Q: The target is a probable transcriptional regulator from Pseudomonadota: MENTTKPLTARAVFARNLRIARRLHDVSQEALALQAGMSRTYVSEIERGERNVSIDNMGALADALGVALRDLVDPEMFGGLLDKANK

The starting binder is an antibody Fv: VH: QVQLVQSGAEVKKPGSSVKVSCKASGGSFSRYTIHWVRQAPGQGLEWMGGILPIYGTTDYNQRFKGRVTITADESTSTAYMELSSLRSEDTAVYYCARDLFPSFKTVVFAYWGQGTLVTVSS VL: DIVMTQTPLSLSVTPGQPASISCRSSQSLVAGLVSNYVHWYLQKPGQSPQLLIYFKSNRASGVPDRFSGSGSGTDFTLKISRVEAEDVGVYYCMQALQSPYTFGQGTKLEIK

Co-folded model of the target and the binder:
Amino acid sequence: MENTTKPLTARAVFARNLRIARRLHDVSQEALALQAGMSRTYVSEIERGERNVSIDNMGALADALGVALRDLVDPEMFGGLLDKANK
Amino acid sequence: QVQLVQSGAEVKKPGSSVKVSCKASGGSFSRYTIHWVRQAPGQGLEWMGGILPIYGTTDYNQRFKGRVTITADESTSTAYMELSSLRSEDTAVYYCARDLFPSFKTVVFAYWGQGTLVTVSS
Amino acid sequence: DIVMTQTPLSLSVTPGQPASISCRSSQSLVAGLVSNYVHWYLQKPGQSPQLLIYFKSNRASGVPDRFSGSGSGTDFTLKISRVEAEDVGVYYCMQALQSPYTFGQGTKLEIK
């Protein structure tokens, strides 16, 4: 039997990667929300993994940060930056 | 641990070509861009181009237009840089470097090879 | 091409004293909300370059907290709060906003 670790859900991957990408670029939740046309509360809930985010909203967040949406949904994208996610 | 090991030093004549290899280990190869940066003796750093191996997509510095070809072999985790029509001004140490992130939009050279000296002389 | 201009080109510092290196881009390094497409590398004598600071202010793994980066727009600064002997080498800034990616000329840091 292979010993496998269950992968993060798509929601959890996006939430983690969004938070890391935002903090990496020194962008506040408020600034990101304003640029993406969302409330800061909604962005905060997304980053905590509490929202089922539509693909259009995921796209808007990616565009606001200048990152590719594929990077925000990639479970390997920020594997080396766990300190940015865990702080 | 990501490591990049380059091929050995080369001495070339003007007008010839050189192909430098860069073998990656200790991590995923195909999803991270590999870039080539050169340094002439006593000079600064110059970006030459890069490749994203999984798609084979390349981006080149136009200063080398037509003389640089960058390729990757996923099966051996090896990137190559070929510089043609060599001139004495091409004498430099050639570095390969890998991006920190698996992203085509980021260019953060987190891992560097040991460098390959290419000497172009008559 | 975006030109990155470093000042000073050479810096001699007494151990324990601070150091500051400036890097200016020929055009603004802003894309939307992001203004931090600048990375810093250190090349110690006889070695390959190594990543020091990425996206303006993020320290690479293993880089001591005496190194910090700041700036916006066209003006970026690397600071060393207390220079140590191991910090000698040539410091390069690089813009990563658009291809071709370009480095500053380098700043050689030496110990007095």

A: All structures and outcomes here are computed rather than measured, so the effect of each substitution is a prediction.

Q: Numbering runs sequentially along each chain, with H: and L: marking the binder's heavy and light chains and no prefix on target residues. What verdict would you give L:F55L, in CDR-L2, for binding the target?

A: Neutral; predicted binding is about flat. L:Phe55 rests against the target's Leu24 and His25, whereas leucine reaches only Leu24, and the neighbouring salt bridge from L:Lys56 to Asp26 disappears. The contacts don't explain why these losses cost so little. The starting design remains the incumbent, meaning the best so far, on which each step builds.

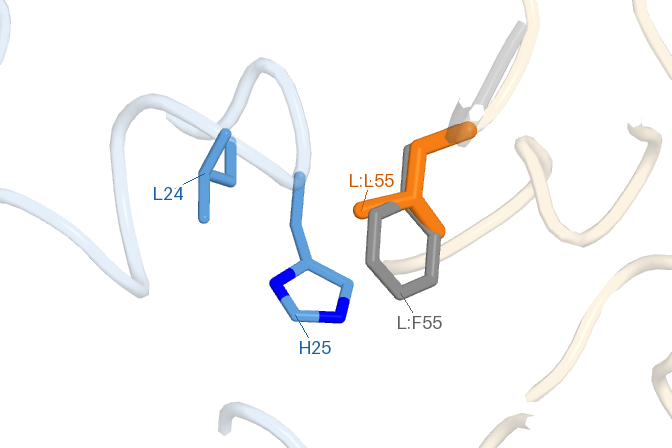
L:F55L is shown with the old side chain in gray, the new one in orange, and target Leu24 and His25 in blue. Each close-up shows one of several predicted models, with close polar atoms joined by dashes; the text follows the consensus of the predictions, so the two can differ.

Q: Does H:F101I, in CDR-H3, retain, exceed or fall short of the incumbent's binding?

A: It is predicted to fall short. H:Phe101 sits among Leu24, Met77, Phe78 and Leu81, a hydrophobic patch on the target. The isoleucine variant cannot be placed reliably, so its contacts are unknown. A smaller, branched side chain probably cannot span the patch as the ring does.

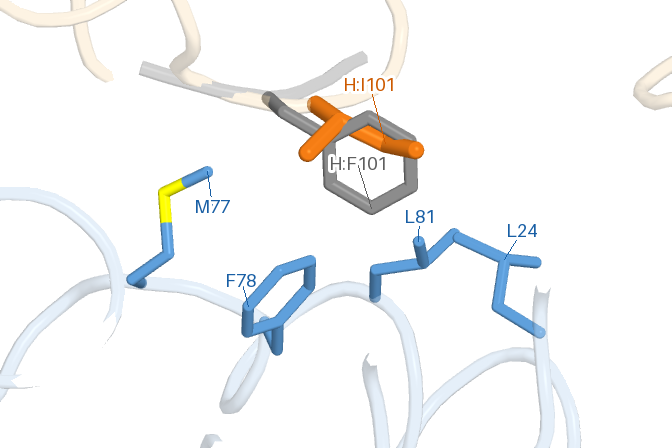
H:F101I is shown with target Leu24, Met77, Phe78 and Leu81.

Q: For L:Y54R, in the framework, which way does binding move, if at all?

A: Sharply downward, in the prediction. L:Tyr54 lies against Leu24 and Leu81, and with arginine no trustworthy arrangement of the complex emerges. Replacing an aromatic ring with a charged group beside these leucines is likely to be costly.

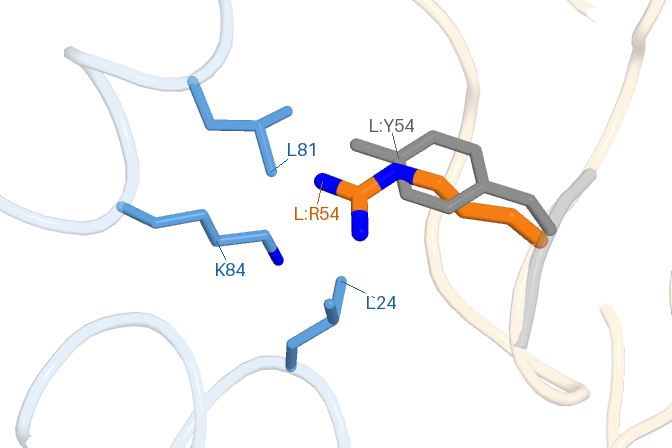
The L:Y54R variant is laid onto the earlier design's pose, beside target Leu24, Leu81 and Lys84.

Q: Is H:L100Q, in CDR-H3, harmful or helpful to the complex?

A: Neither; it is modelled as roughly neutral, and the incumbent stays. Neither residue makes a lasting contact with the target, which may be why a polar replacement is tolerated. Elsewhere, H:Arg31 gains packing against Glu76 and L:Leu33 forms a backbone-to-backbone hydrogen bond with Ala64, while H:Phe101 loses touch with Leu24.

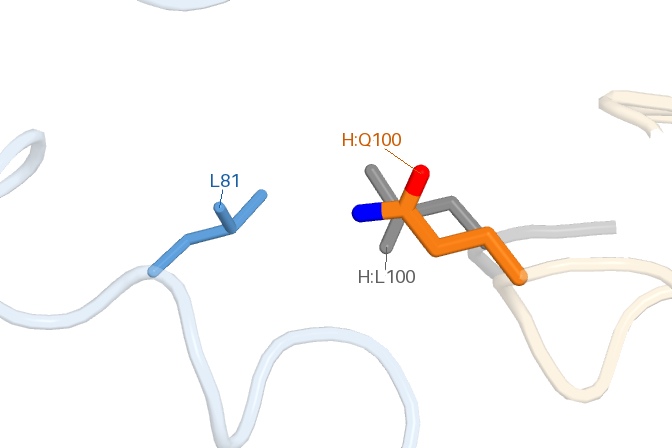
H:L100Q is shown with target Leu81.

Q: True or false: L:V34M, in CDR-L1, would outperform the incumbent.

A: False; the two are predicted to tie, so valine stays. L:Val34 touches His25, and the longer methionine also reaches Leu65. The backbones of L:Ser35 and L:Asn36 gain hydrogen bonds to His25, while the L:Asn36 side chain switches its bond from His25 to Asp26. H:Phe101 loses Leu24, so gains and losses may cancel.

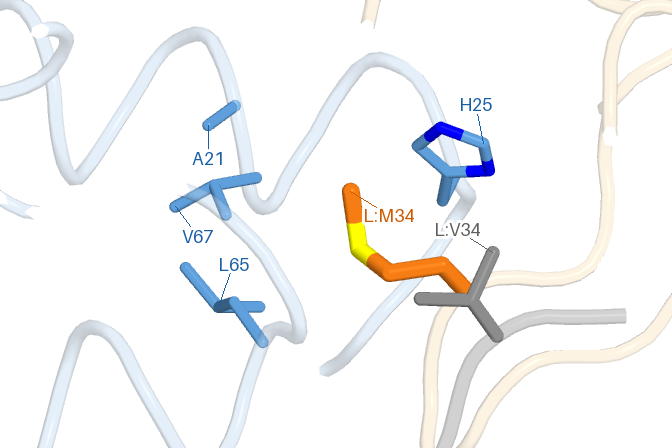
L:V34M is shown with target Ala21, His25, Leu65 and Val67.

Q: What is your verdict on L:L33I, in the same loop?

A: Strongly favourable; predicted binding rises a great deal, and this variant becomes the incumbent. L:Leu33 contacts Val27, Ala31 and Gln35. Isoleucine keeps Val27 and Gln35 but trades Ala31 for the larger Leu32. Since leucine and isoleucine are the same size, the gain probably comes from shape, with branching nearer the backbone fitting this surface better.

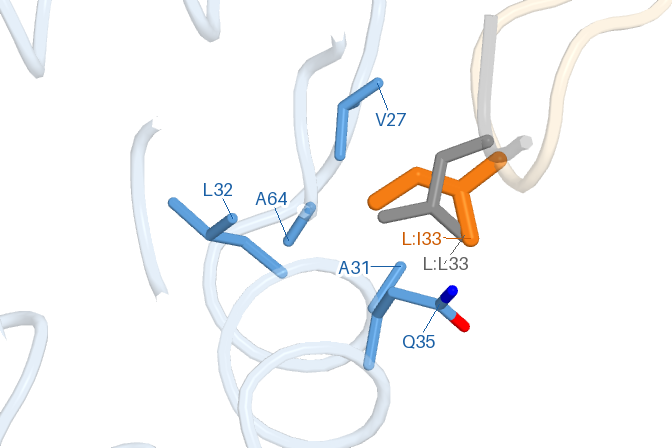
L:L33I is shown with target Val27, Ala31, Leu32, Gln35 and Ala64.

Q: Does L:N36L, also in CDR-L1, retain, exceed or fall short of the new incumbent's binding?

A: It falls far short in the prediction. L:Asn36 hydrogen-bonds to the backbone of Leu24 and to His25, and also leans on that histidine. The variant has no dependable pose. Leucine has similar bulk, but its side chain cannot form hydrogen bonds, which suggests that polarity matters here.

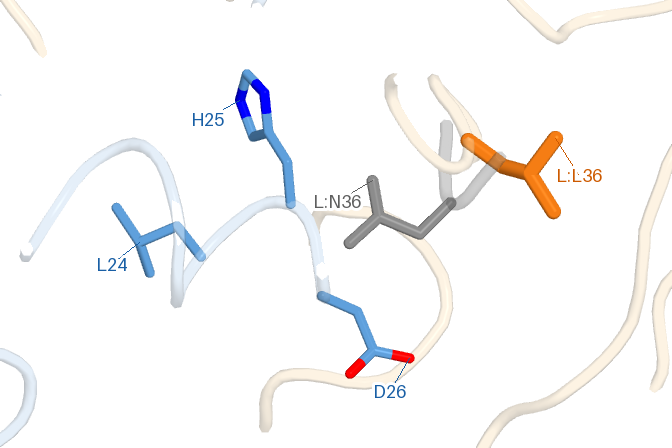
L:N36L is shown with target Leu24, His25 and Asp26.

Q: In which direction, if any, does H:F101T move binding?

A: Downward; computed binding deteriorates greatly, and the binder's placement becomes uncertain. Threonine is small and partly polar, so it presumably cannot replace the ring's packing against Leu24, Met77, Phe78 and Leu81. Together with the isoleucine step, this points to a need for a large hydrophobic side chain, perhaps specifically an aromatic one.

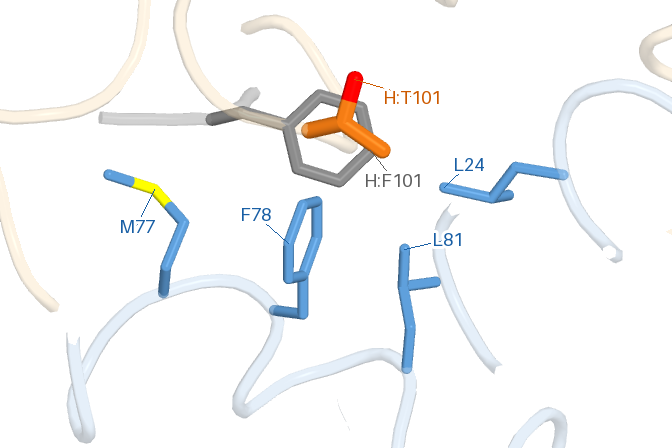
H:F101T is shown with target Leu24, Met77, Phe78 and Leu81.

Q: Does H:S103D, in CDR-H3, help or harm the complex?

A: It is predicted to be very harmful. H:Ser103 hydrogen-bonds to Asp71 and touches Met77. Aspartate contacts both, but puts a negative charge beside that of Asp71, and repulsion is the likely problem. The binder shifts: H:Phe101 loses Met77, L:Ile33 loses Leu32, and L:Asn58 loses a hydrogen bond to Lys84.

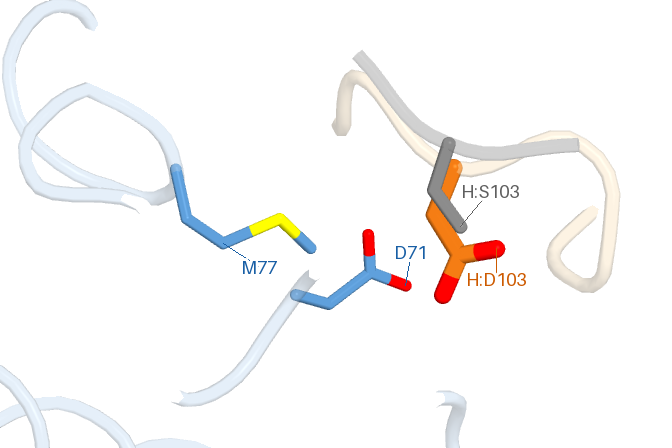
H:S103D is shown with target Asp71 and Met77.

Q: True or false: L:F55L, now made alongside L:Ile33, would outperform the incumbent.

A: False; it is expected to underperform. Leucine again keeps Leu24 and gives up His25. This time L:Asn36 also loses its hydrogen bond to His25, and new packing from L:Tyr37 onto that histidine apparently fails to compensate. A substitution that is neutral in one design can carry a cost in a close relative.

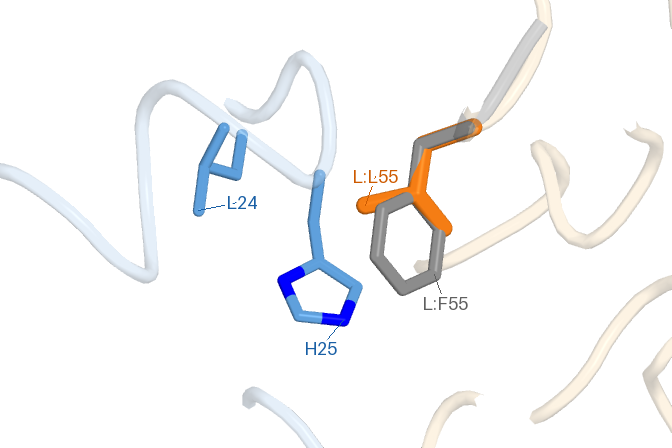
L:F55L is shown with target Leu24 and His25.

Q: How would you judge H:F104P, in CDR-H3?

A: Favourable; modelled binding goes up, and the proline joins the incumbent. H:Phe104 only grazes Arg70, whereas proline settles against Ala68 and Arg70. That arginine also gains hydrogen bonds from H:Tyr55 and the backbone of H:Pro102, although it now lies near the like charge of H:Arg31. Proline restricts the backbone and may hold the loop in a suitable shape.

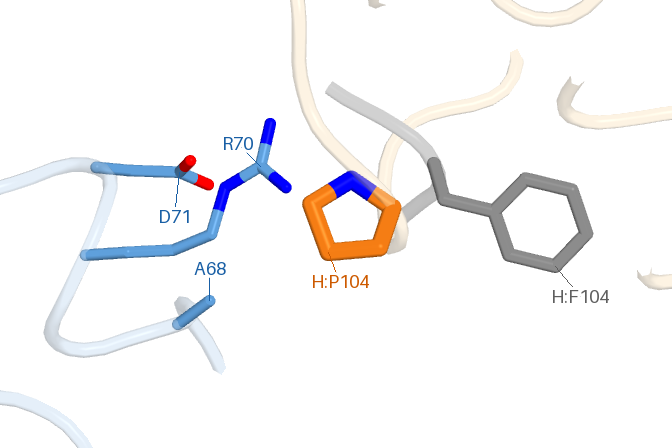
H:F104P is shown with target Ala68, Arg70 and Asp71.

Q: Does L:K56L, in CDR-L2, match, exceed or fall short of this incumbent?

A: Its predicted binding falls far short. L:Lys56 forms a salt bridge with Asp26, which uncharged leucine cannot do, and the variant yields no reliable complex. The charge probably matters, though the bridge vanishes at little cost in the first step, so its loss may not be the whole explanation.

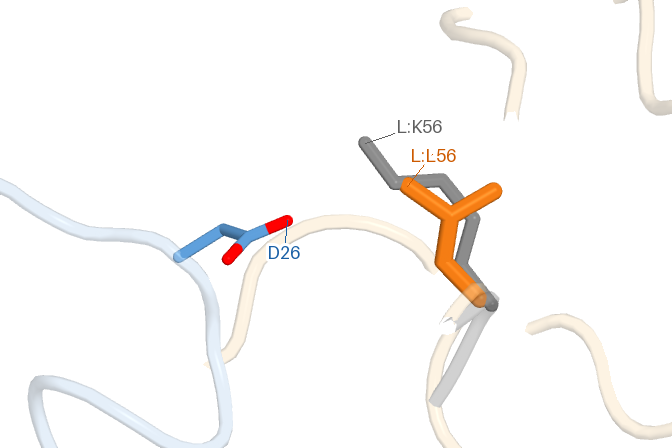
The L:K56L variant is laid onto the earlier design's pose, beside target Asp26.

Q: For L:F55R, what is the direction of any change in binding?

A: Steeply downward, as computed. The ring that covers Leu24 and His25 is gone, and where the variant would sit is unclear. Leucine here is neutral or less damaging, which suggests that the site copes better with a smaller hydrophobic group than with a long, charged one.

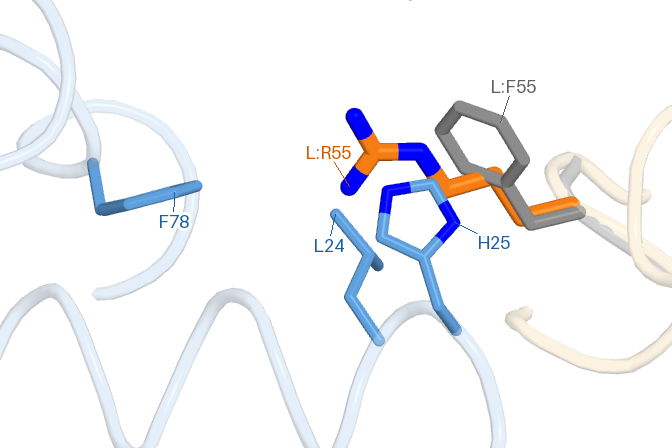
The L:F55R variant is laid onto the earlier design's pose, beside target Leu24, His25 and Phe78.

Q: Is L:N58T, in CDR-L2, harmful or helpful?

A: Neither; the prediction is roughly neutral, and asparagine stays. L:Asn58 touches Leu24 and hydrogen-bonds to its backbone. Threonine keeps only the packing, while L:Asn36 moves its bond from the side chain of His25 to that residue's backbone. The bond from L:Asn58 therefore seems dispensable.

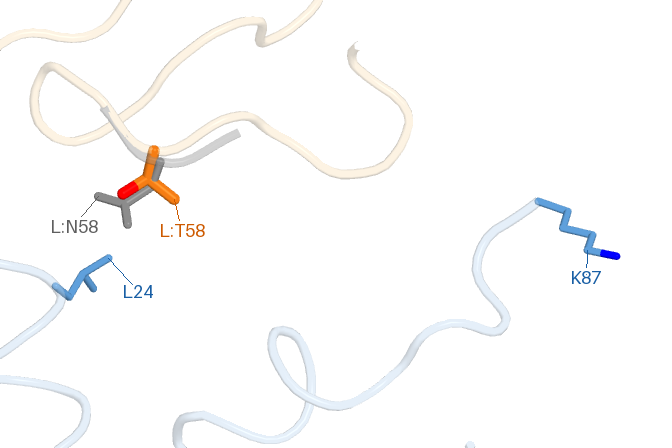
L:N58T is shown with target Leu24 and Lys87.

Q: True or false: H:R31G, in CDR-H1, would bind better than the incumbent.

A: False; it is predicted to bind less well. H:Arg31 forms a salt bridge with Asp74 while lying near Arg70. Glycine makes no persistent contact, and the backbone of H:Pro102 loses its hydrogen bond to Arg70. These losses seem to outweigh any relief from separating the positive charges.

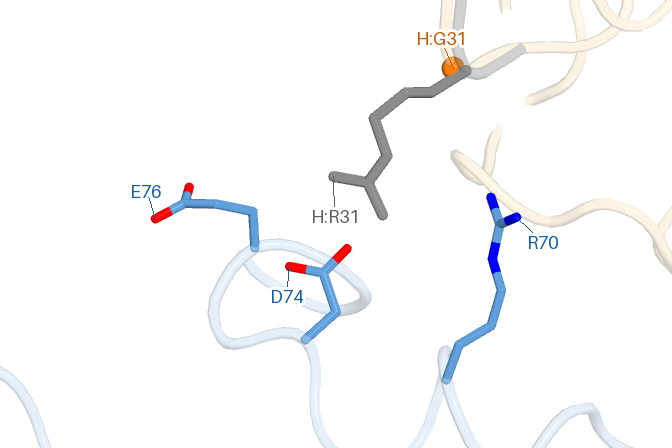
H:R31G is shown with target Arg70, Asp74 and Glu76.

Q: What verdict does H:T106L, in CDR-H3, receive?

A: Favourable; computed binding rises, making this the incumbent. H:Thr106 has no stable hold on the target, but leucine reaches Val67, Met77 and Phe78, extending the hydrophobic contact beside H:Phe101. That apparently more than repays the loss of the Arg70 hydrogen bonds from H:Tyr55 and H:Pro102, and of the contact between H:Pro104 and Ala68.

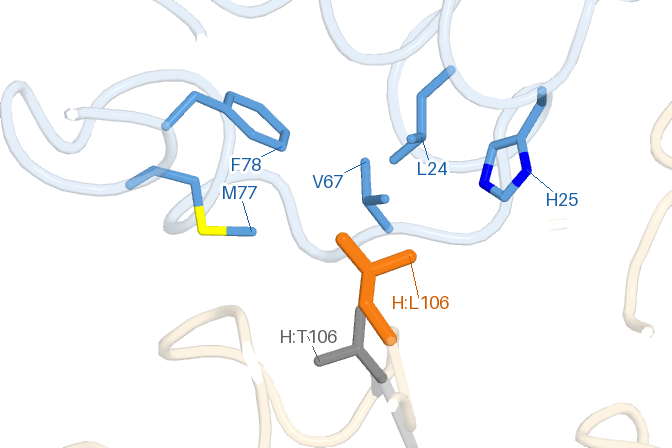
H:T106L is shown with target Leu24, His25, Val67, Met77 and Phe78.

Q: Does L:Y37G, in CDR-L1, retain, exceed or fall short of that design's binding?

A: It falls short in the prediction. L:Tyr37 merely brushes His25, and glycine has no consistent contact, so the contacts explain little. The ring may support neighbouring binder residues, or glycine may loosen the loop.

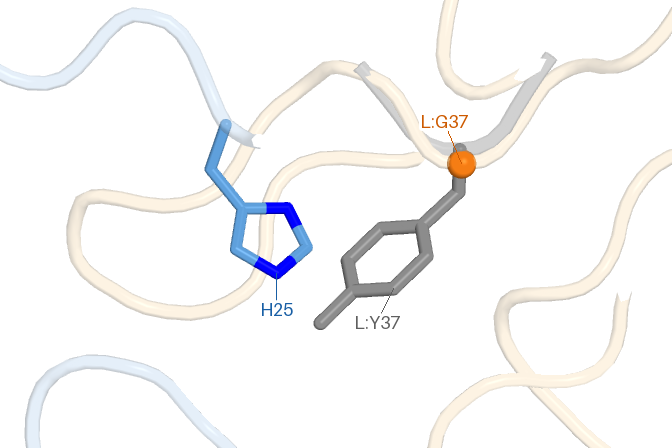
L:Y37G is shown with target His25.

Q: Which way, if any, does binding go with H:L106V?

A: Downward; modelled binding weakens, so leucine stays. H:Leu106 nestles against Val67, Met77 and Phe78, whereas valine only skims Val67, Asp71 and Met77. H:Tyr55 regains its hydrogen bond to Arg70, and both it and H:Pro104 gain packing there, without making up the difference. Valine, like the similarly shaped threonine, seems too short for this site.

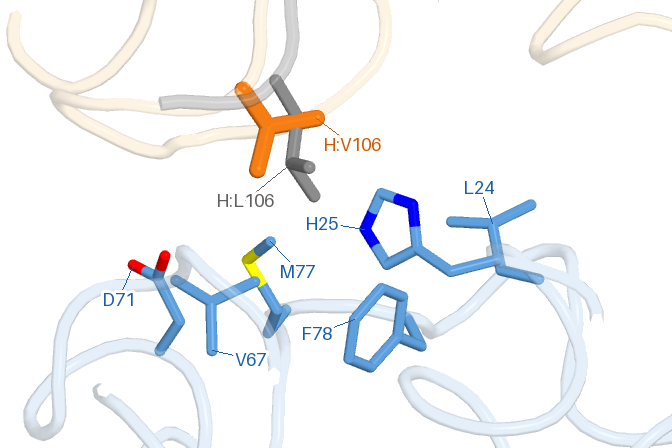
H:L106V is shown with target Leu24, His25, Val67, Asp71, Met77 and Phe78.

Q: Which design is best overall?

A: The one carrying L:L33I, H:F104P and H:T106L, which is predicted to bind far better than the start and has a confidently modelled interface. Its sequence is: VH: QVQLVQSGAEVKKPGSSVKVSCKASGGSFSRYTIHWVRQAPGQGLEWMGGILPIYGTTDYNQRFKGRVTITADESTSTAYMELSSLRSEDTAVYYCARDLFPSPKLVVFAYWGQGTLVTVSS VL: DIVMTQTPLSLSVTPGQPASISCRSSQSLVAGIVSNYVHWYLQKPGQSPQLLIYFKSNRASGVPDRFSGSGSGTDFTLKISRVEAEDVGVYYCMQALQSPYTFGQGTKLEIK

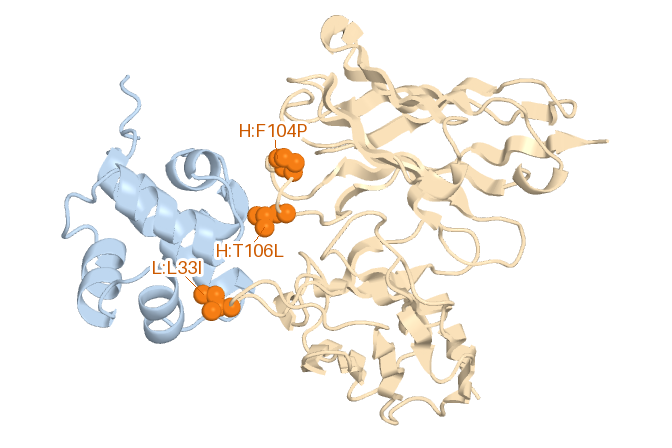
The whole final complex is shown with the target in pale blue, the binder in pale orange, and the side chains that differ from the start as orange spheres.

Q: What does this target want from a binder?

A: The predictions favour well-fitted hydrophobic side chains. These are a broad ring at H:Phe101 against Leu24, Met77, Phe78 and Leu81, the reach of H:Leu106 toward Val67, Met77 and Phe78, and the branching of L:Ile33 against Val27 and Leu32. They also favour aromatic rings at L:Tyr54 and L:Phe55, around Leu24.

Around that packing, they favour complementary polar groups: L:Asn36 for His25 and the Leu24 backbone, H:Ser103 for Asp71, and H:Arg31 for Asp74 and Glu76. L:Lys56, H:Pro104 and L:Tyr37 are also preferred to the alternatives compared here, although none is among the final model's main contacts. H:Leu100, L:Val34 and L:Asn58 each tolerate the one replacement tried.

The predictions argue against a negative charge facing Asp71, arginine in place of the rings beside Leu24, and leucine in place of L:Asn36 or L:Lys56. They also disfavour shrinking H:Phe101 or H:Leu106, or putting glycine at H:Arg31 or L:Tyr37.